The target is a DUF2190 family protein from Rhodanobacteraceae.

Target sequence: MSLQLRSSFDQIKTVQLTLAGATNAHVPVLQNGHLLIPTDYALANAINGFVYQSEISDAPKAAVAWSALDKLYWDNTAKVITNVATSNTLIGYALQDALSGDAITGLVAFNAFAA

Starting binder sequence: GYLERFRRNMERLAEEALRDPAAVWDEVLREVDRALEEVREELARRGLLDEEKIEGYRRWVEEIKEAAVKNPAYGSWFIRNIIYNIERLA

In silico complex, binder last:
């Protein structure tokens, strides 16, 4: 199971963009300081849809514990969501506690523009 | 069918990749190649085959190995994402 969009259809916010690199469905990509979640596979320089706001789950997670309502960040080097702010990009907040041993997130309120 | 076997095999490989993604990556690529051949055949029958898109996706899976090896949690997660993407390509 990959990253899941958990909001209802009318609450999943998307934008259409053309990016220079290829993008894969539900593989997060950092663009101009904002994390986006492509809706499909697209070749470089082709239009794709990108989720910028949704409740999400099953995203890749760092080996750290967190509590519900902690701020969460994307570590673009490790390609995981973490609660460590330094050098990482704010992407929303936890909706559930998480254990350090969890390899994927529970429910997260994802917002590319949370800052 | 074949997608069900693919999913089963890839879920196993994703678990193994938590411990050693380098050890499983050749088998991941073989499974992806098998699945993409089925996808090519299906899309060709429907008149929808875009070979550049299929080959581009295959190349991306090959290229992500380096990131997967550096972080097994991401590597395992990405293997599960491949299942999602292959099913959408079909």
């Amino acid at each position: 199971m990959s990253l899941q969009l958990r909001s209802s259809f009318d609450q999943i916010k998307t934008v259409q963009l053309t990016l220079a690199g290829a993008t894969n469905a539900h593989v997060p990509v950092l663009q101009n300081g904002h994390l986006l979640i492509p809706t499909d596979y697209a070749l470089a320089n082709a239009i794709n849809g990108f989720v910028y706001q949704s409740e999400i789950s099953d995203a890749p997670k760092a080996a750290v514990a967190w509590s519900a309502l902690d701020k969460l960040y994307w570590d673009n080097t490790a390609k995981v969501i973490t609660n460590v702010a330094t050098s990482n990009t704010l992407i929303g907040y936890a909706l559930q506690d998480a254990l350090s041993g969890d390899a994927i997130t529970g429910l997260v309120a994802f917002n590319a523009f949370a800052a | 069918g074949y997608l069900e076997r693919f999913r089963r095999n890839m879920e196993r490989l994703a678990e193994e990749a938590l411990r050693d993604p380098a050890a499983v990556w050749d088998e991941v690529l073989r499974e992806v190649d098998r699945a993409l051949e089925e996808v090519r055949e299906e899309l060709a029958r429907r008149g929808l085959l875009d070979e550049e898109k299929i080959e581009g996706y295959r190349r991306w899976v090959e290229e992500i190995k380096e990131a997967a090896v550096k972080n097994p949690a991401y590597g395992s997660w990405f293997i599960r994402n491949i299942i999602y993407n292959i099913e959408r390509l079909a």

All structures and effects on binding here are computed predictions, and none has been tested by experiment.

## Variant 1: Tyr84Thr

We compare each variant with the reference, the best design so far, which for now is the starting minibinder. Our first substitution is Tyr84Thr, in the binder's fourth helix. The tyrosine rests against the target's Ser2, Ala25 and His26, and forms a hydrogen bond with that histidine.

By the model, this variant is far less likely to bind. It has no reliable placement on the target, so we cannot describe new contacts. Threonine keeps a hydroxyl, but is probably too short to cover the surface that the ring does.

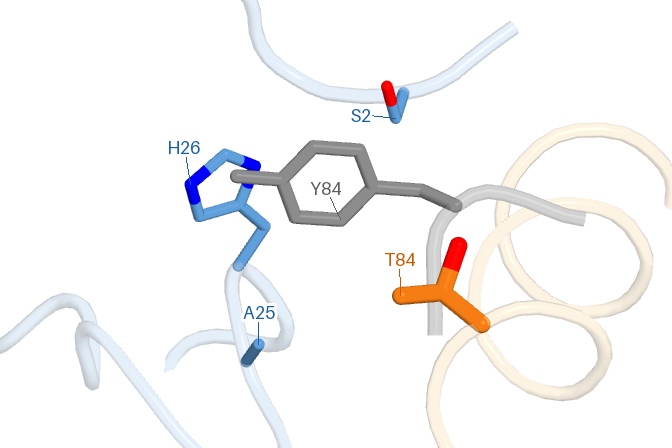
Tyr84Thr, with the old side chain in gray, the new one in orange, and the target's Ser2, Ala25 and His26 in blue. In every panel, a dashed line is a polar contact in that particular model; some don't hold up in repeat predictions, and the text doesn't count them.

## Variant 2: Asn81Tyr

One turn back along the same helix, we have Asn81Tyr. The asparagine hydrogen-bonds to the target's Ser2 and the backbone of its Ala25, and also touches its Val27.

The modelled interaction gets much weaker, and the binder's position becomes uncertain. A plausible reading is that a small amide fits between these polar partners, whereas a long, rigid phenol cannot reproduce its geometry.

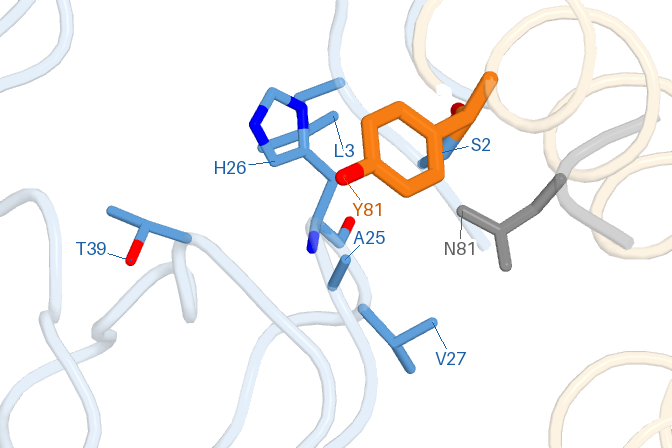
Asn81Tyr among the target's Ser2, Leu3, Ala25, His26, Val27 and Thr39.

## Variant 3: Asn81Phe

Asn81Phe replaces the same asparagine, with its hydrogen bonds to target Ser2 and Ala25, by a purely hydrophobic ring.

Binding becomes far less likely in the model, and no dependable arrangement of the complex emerges. With or without a hydroxyl, then, an aromatic ring fares poorly here, probably through both crowding and lost hydrogen bonds.

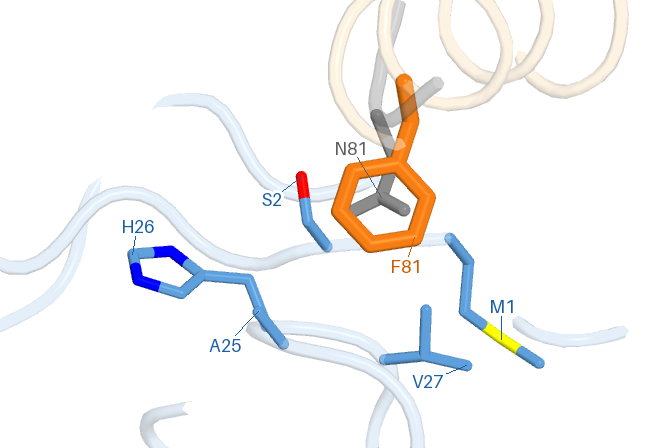
Asn81Phe beside the target's Met1, Ser2, Ala25, His26 and Val27.

## Variant 4: Trp77Tyr

Another turn back on helix 4 brings us to Trp77Tyr. This tryptophan lies against Leu3, Val27 and Pro60 of the target and donates a hydrogen bond to the backbone of target Asp58.

The result is a much weaker modelled interaction, with no trustworthy docking. Tyrosine is also aromatic and can also donate a hydrogen bond, so I infer that this patch needs the breadth of the indole, the position of its NH, or both.

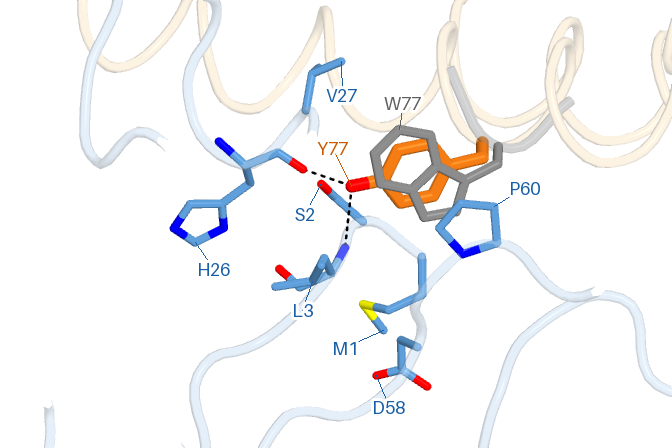
Trp77Tyr with nearby target residues, including Leu3, Val27, Asp58 and Pro60.

## Variant 5: Ile64Glu

Now we move to helix 3 for Ile64Glu. The isoleucine makes no consistent contact with the target.

This variant is far more likely to bind, by the model, and becomes the reference, so Glu64 is carried forward. The glutamate only grazes the target's Lys79, a strand residue. Opposite charges can attract without tight packing, which may be what helps, but so faint a contact does not by itself explain so large a gain.

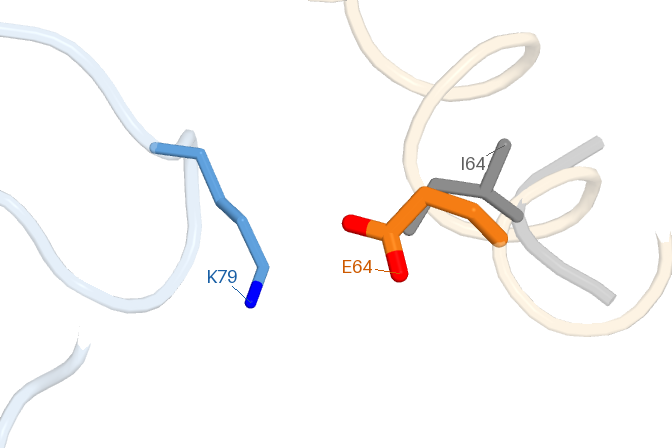
Ile64Glu and the target's Lys79.

## Variant 6: Lys70Glu

Lys70Glu reverses a charge at the end of helix 3, where the lysine just brushes target Thr77.

The modelled interaction stays about the same, and we keep the reference. The glutamate finds no lasting partner on the target, and the binder's neighboring Asn71 loses its hydrogen bond to the backbone of target Ala78. Position 70 seems too peripheral for its charge to matter much.

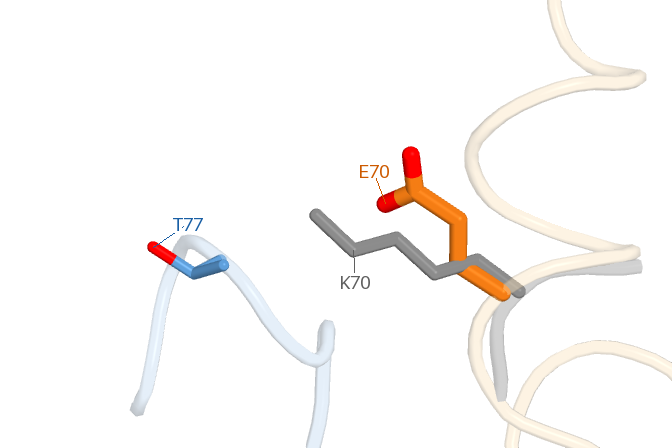
Lys70Glu next to the target's Thr77.

## Variant 7: Leu18Lys

Over in helix 1, Leu18Lys changes a leucine that makes only glancing contact with target Ala103.

By the model, binding is about as likely as before, so the reference stands. The lysine has no persistent target contact. Presumably the leucine contributes little to the interface, leaving little to lose.

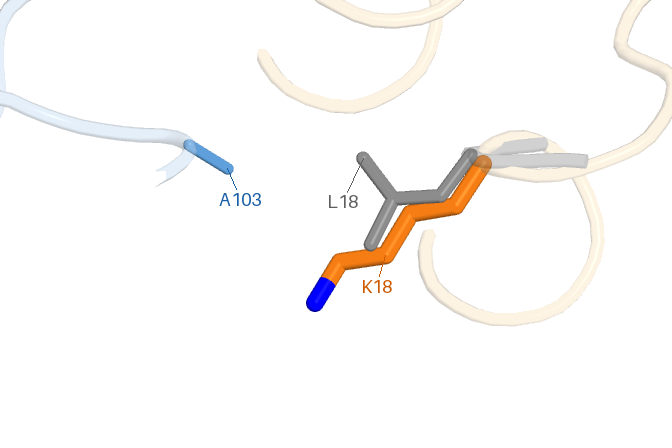
Leu18Lys shown with the target's Ala103.

## Variant 8: Val69Pro

Val69Pro falls near the end of helix 3, at a valine with no regular contact across the interface.

Here the modelled interaction gets weaker, and the valine stays. Proline does not engage the target either, although binder Trp77 picks up a contact with target His26. These contacts do not explain the decline. Because proline lacks the backbone NH that a helix uses, it may distort the helix end and the loop that follows.

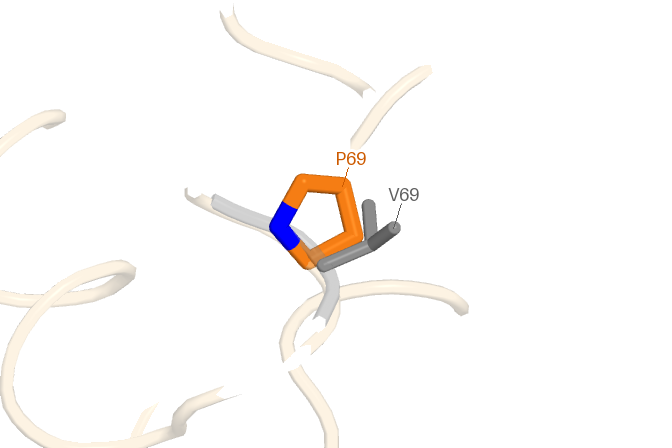
Val69Pro, with no target residue near enough to be drawn.

## Variant 9: Lys53Trp

Toward the other end of helix 3 we have Lys53Trp. The lysine lies against the target's Tyr41.

The model makes this variant less likely to bind than the reference. Tryptophan touches the same tyrosine and gains no other partner, while binder Asn85 loses its packing against target Ala25. Perhaps the bulky ring shifts the binder in a way that flexible lysine does not. An aromatic neighbor alone is a poor reason to add a ring.

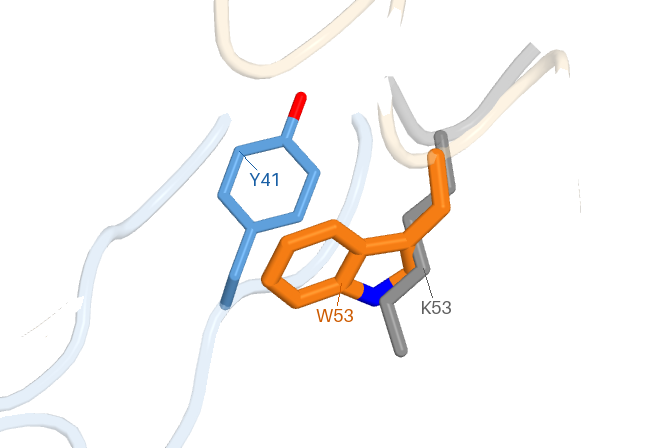
Lys53Trp alongside the target's Tyr41.

## Variant 10: Asn71Thr

Asn71Thr sits in the binder's loop between helices 3 and 4. The asparagine forms a hydrogen bond with the backbone of target Ala78.

The modelled interaction gets stronger, giving us a new reference with both Glu64 and Thr71. Threonine preserves the hydrogen bond and also packs against target Ala78. The likely advantage is that one compact side chain offers a hydroxyl for the backbone and a methyl group for nonpolar contact.

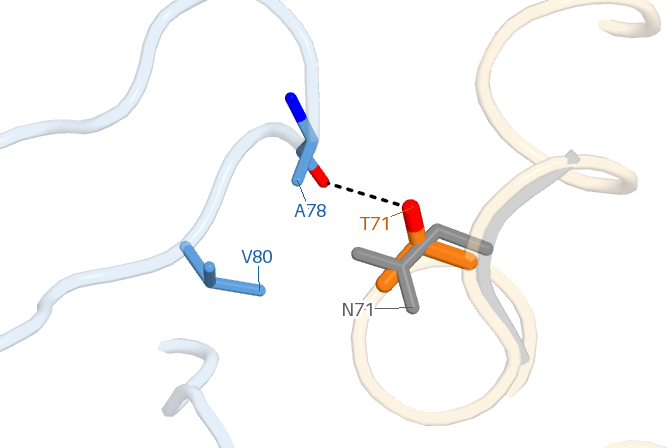
Asn71Thr near the target's Ala78 and Val80.

## Variant 11: Asn81Gln

Back on helix 4, Asn81Gln keeps the amide and lengthens the side chain by one methylene. In the reference, the asparagine still hydrogen-bonds to target Ser2 and the backbone of target Ala25.

This variant is less likely to bind, by the model. Glutamine touches the target's Ser2 and Val27 but makes neither hydrogen bond. Elsewhere, binder Trp77 gains contact with target Pro28, and binder Arg88 loses its hydrogen bond to the backbone of target Thr39. The extra length apparently carries the amide out of register with its partners.

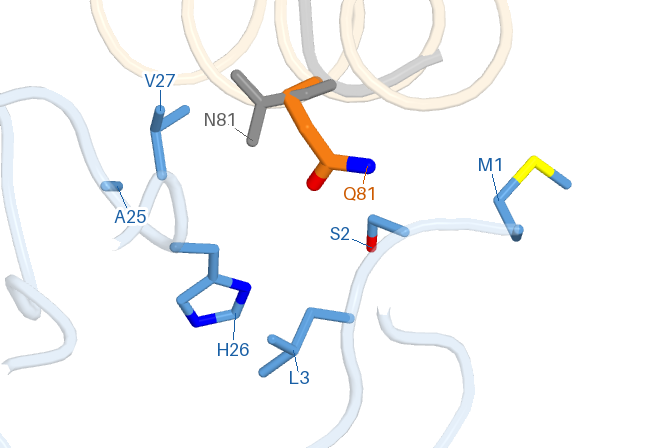
Asn81Gln amid target residues including Ser2, Ala25, His26 and Val27.

## Variant 12: Thr71Phe

Thr71Phe returns us to the loop, where the threonine both touches target Ala78 and hydrogen-bonds to its backbone.

We get a weaker modelled interaction, so threonine remains. The ring lies against the target's Thr77 and Ala78, without the hydrogen bond. Binder Tyr84 gains a hydrogen bond to target His26, but binder Trp60 and Ala67 lose contact with target Ala22 and Lys79, respectively. This suggests that the ring gives up a polar anchor and disturbs the seating of helix 3.

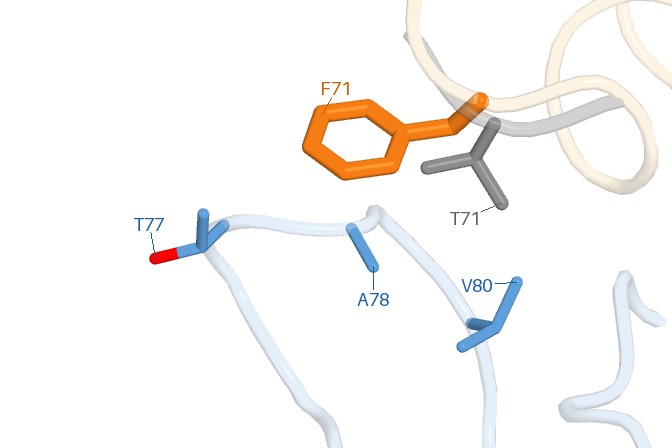
Thr71Phe with the target's Thr77, Ala78 and Val80.

## Variant 13: Asn81Met

With Asn81Met, a flexible, nonpolar chain replaces the amide that bonds to the target's Ser2 and Ala25.

Binding is less likely in the model, and the reference is unchanged. Methionine contacts target Ser2, His26 and Val27, while binder Trp77 reaches target Pro28 and binder Arg88 reaches target Ala25. All that packing does not seem to repay the missing hydrogen bonds. Glutamine and methionine may do less harm here than the aromatic rings because they can bend.

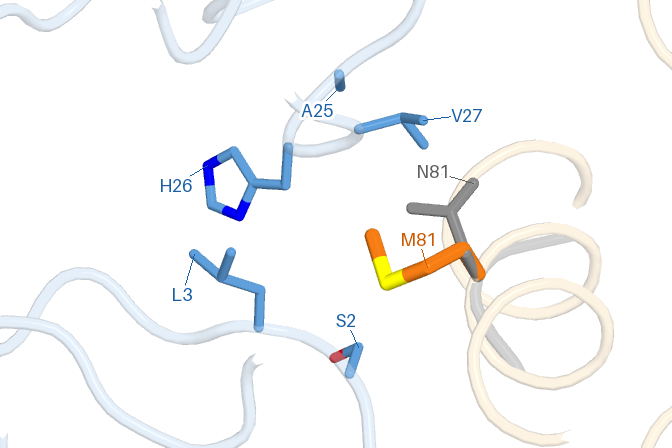
Asn81Met among the target's Ser2, Leu3, Ala25, His26 and Val27.

## Variant 14: Tyr74Gln

Early in helix 4 we find Tyr74Gln. The tyrosine packs against the target's Pro60 and Lys79.

The modelled interaction weakens sharply, and the binder can no longer be placed with confidence. An aromatic face suits both a proline ring and the hydrocarbon stretch of a lysine. A narrow, polar glutamine probably cannot supply that surface.

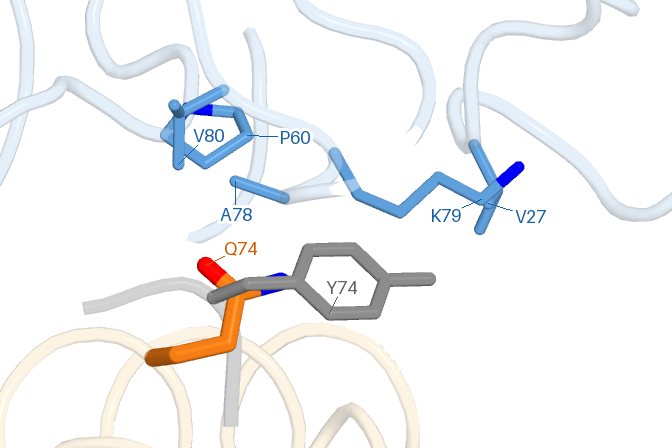
Tyr74Gln with the target's Val27, Pro60, Ala78, Lys79 and Val80.

## Variant 15: Tyr74Asn

Tyr74Asn puts a shorter amide in place of the same ring, the one touching target Pro60 and Lys79.

By the model, this variant is much less likely to bind. Asparagine retains contact with target Lys79 but loses target Pro60, and a new contact between binder Ala73 and target Ala103 does not compensate. Both substitutions point to a need for a side chain broad enough to span the proline and the lysine.

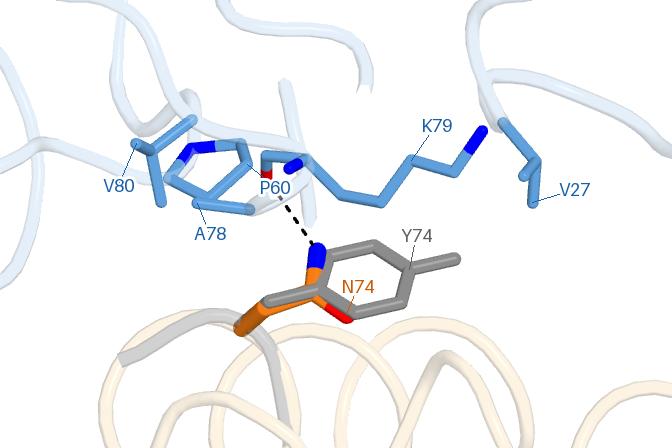
Tyr74Asn beside target residues including Pro60 and Lys79.

## Variant 16: Tyr84Phe

Tyr84Phe removes only a hydroxyl from helix 4. In the current reference, this tyrosine rests on the target's Met1, Ala25 and His26, without the hydrogen bond seen in the starting design.

The modelled interaction is essentially unchanged, and we keep the tyrosine. Phenylalanine still covers target Ala25 and His26, and touches target Ser2 instead of Met1. Set beside Tyr84Thr, this suggests that the ring matters and the hydroxyl is dispensable.

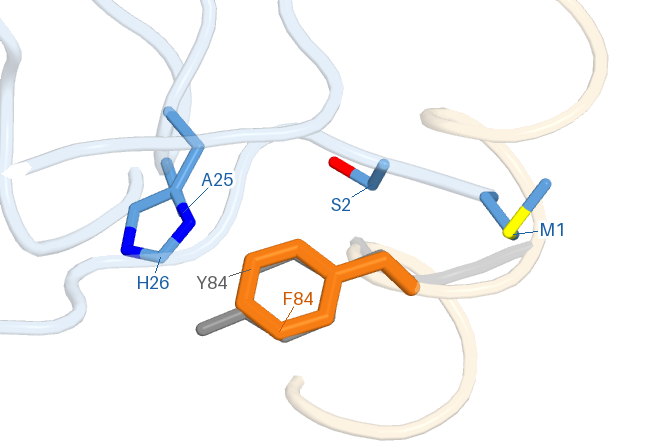
Tyr84Phe with the target's Met1, Ser2, Ala25 and His26.

## What the predictions favor

The best design overall carries Ile64Glu and Asn71Thr, and by the model it is far more likely to bind than the starting design, with a confidently predicted interface.

Final binder sequence: GYLERFRRNMERLAEEALRDPAAVWDEVLREVDRALEEVREELARRGLLDEEKIEGYRRWVEEEKEAAVKTPAYGSWFIRNIIYNIERLA

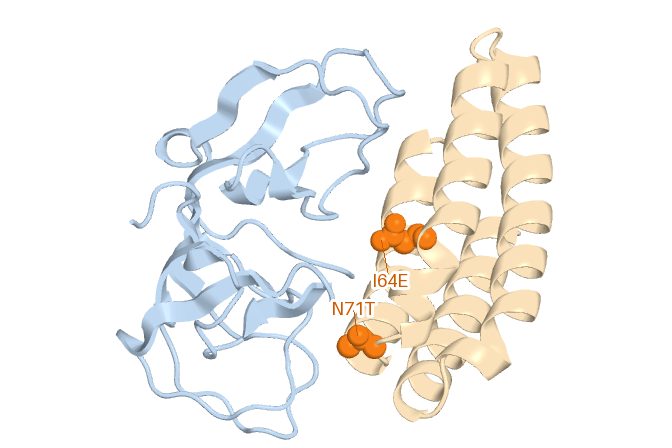
The whole final complex, with the target in pale blue, the binder in pale orange, and the side chains changed by Ile64Glu and Asn71Thr as orange spheres.

So what does this target want? It presents mostly loops, and the predictions favor meeting them with broad rings and well-placed hydrogen bonds from helix 4. That means binder Tyr74 across target Pro60 and Lys79, binder Trp77 on the patch around target Leu3, Val27 and Pro60, and tyrosine or phenylalanine at binder position 84. Among these rings, position 81 favors the short amide of asparagine, bonded to target Ser2 and the Ala25 backbone.

Outside that helix, the predictions favor glutamate at binder position 64, near target Lys79, and a small, hydrogen-bonding threonine at 71, against target Ala78. Binder Tyr57, Trp60 and Asn85 also contact the target, and binder Arg88 forms a salt bridge with target Asp40, but no variant tests their importance. Binder positions 18 and 70 tolerate the substitutions tried.

The predictions argue against trading the rings at binder positions 74 and 84 for small polar groups, shrinking Trp77, lengthening residue 81, putting bulky aromatics at 53 or 71, and placing proline at 69. Above all, they favor fit: extra packing is a poor trade here when it costs a well-placed hydrogen bond.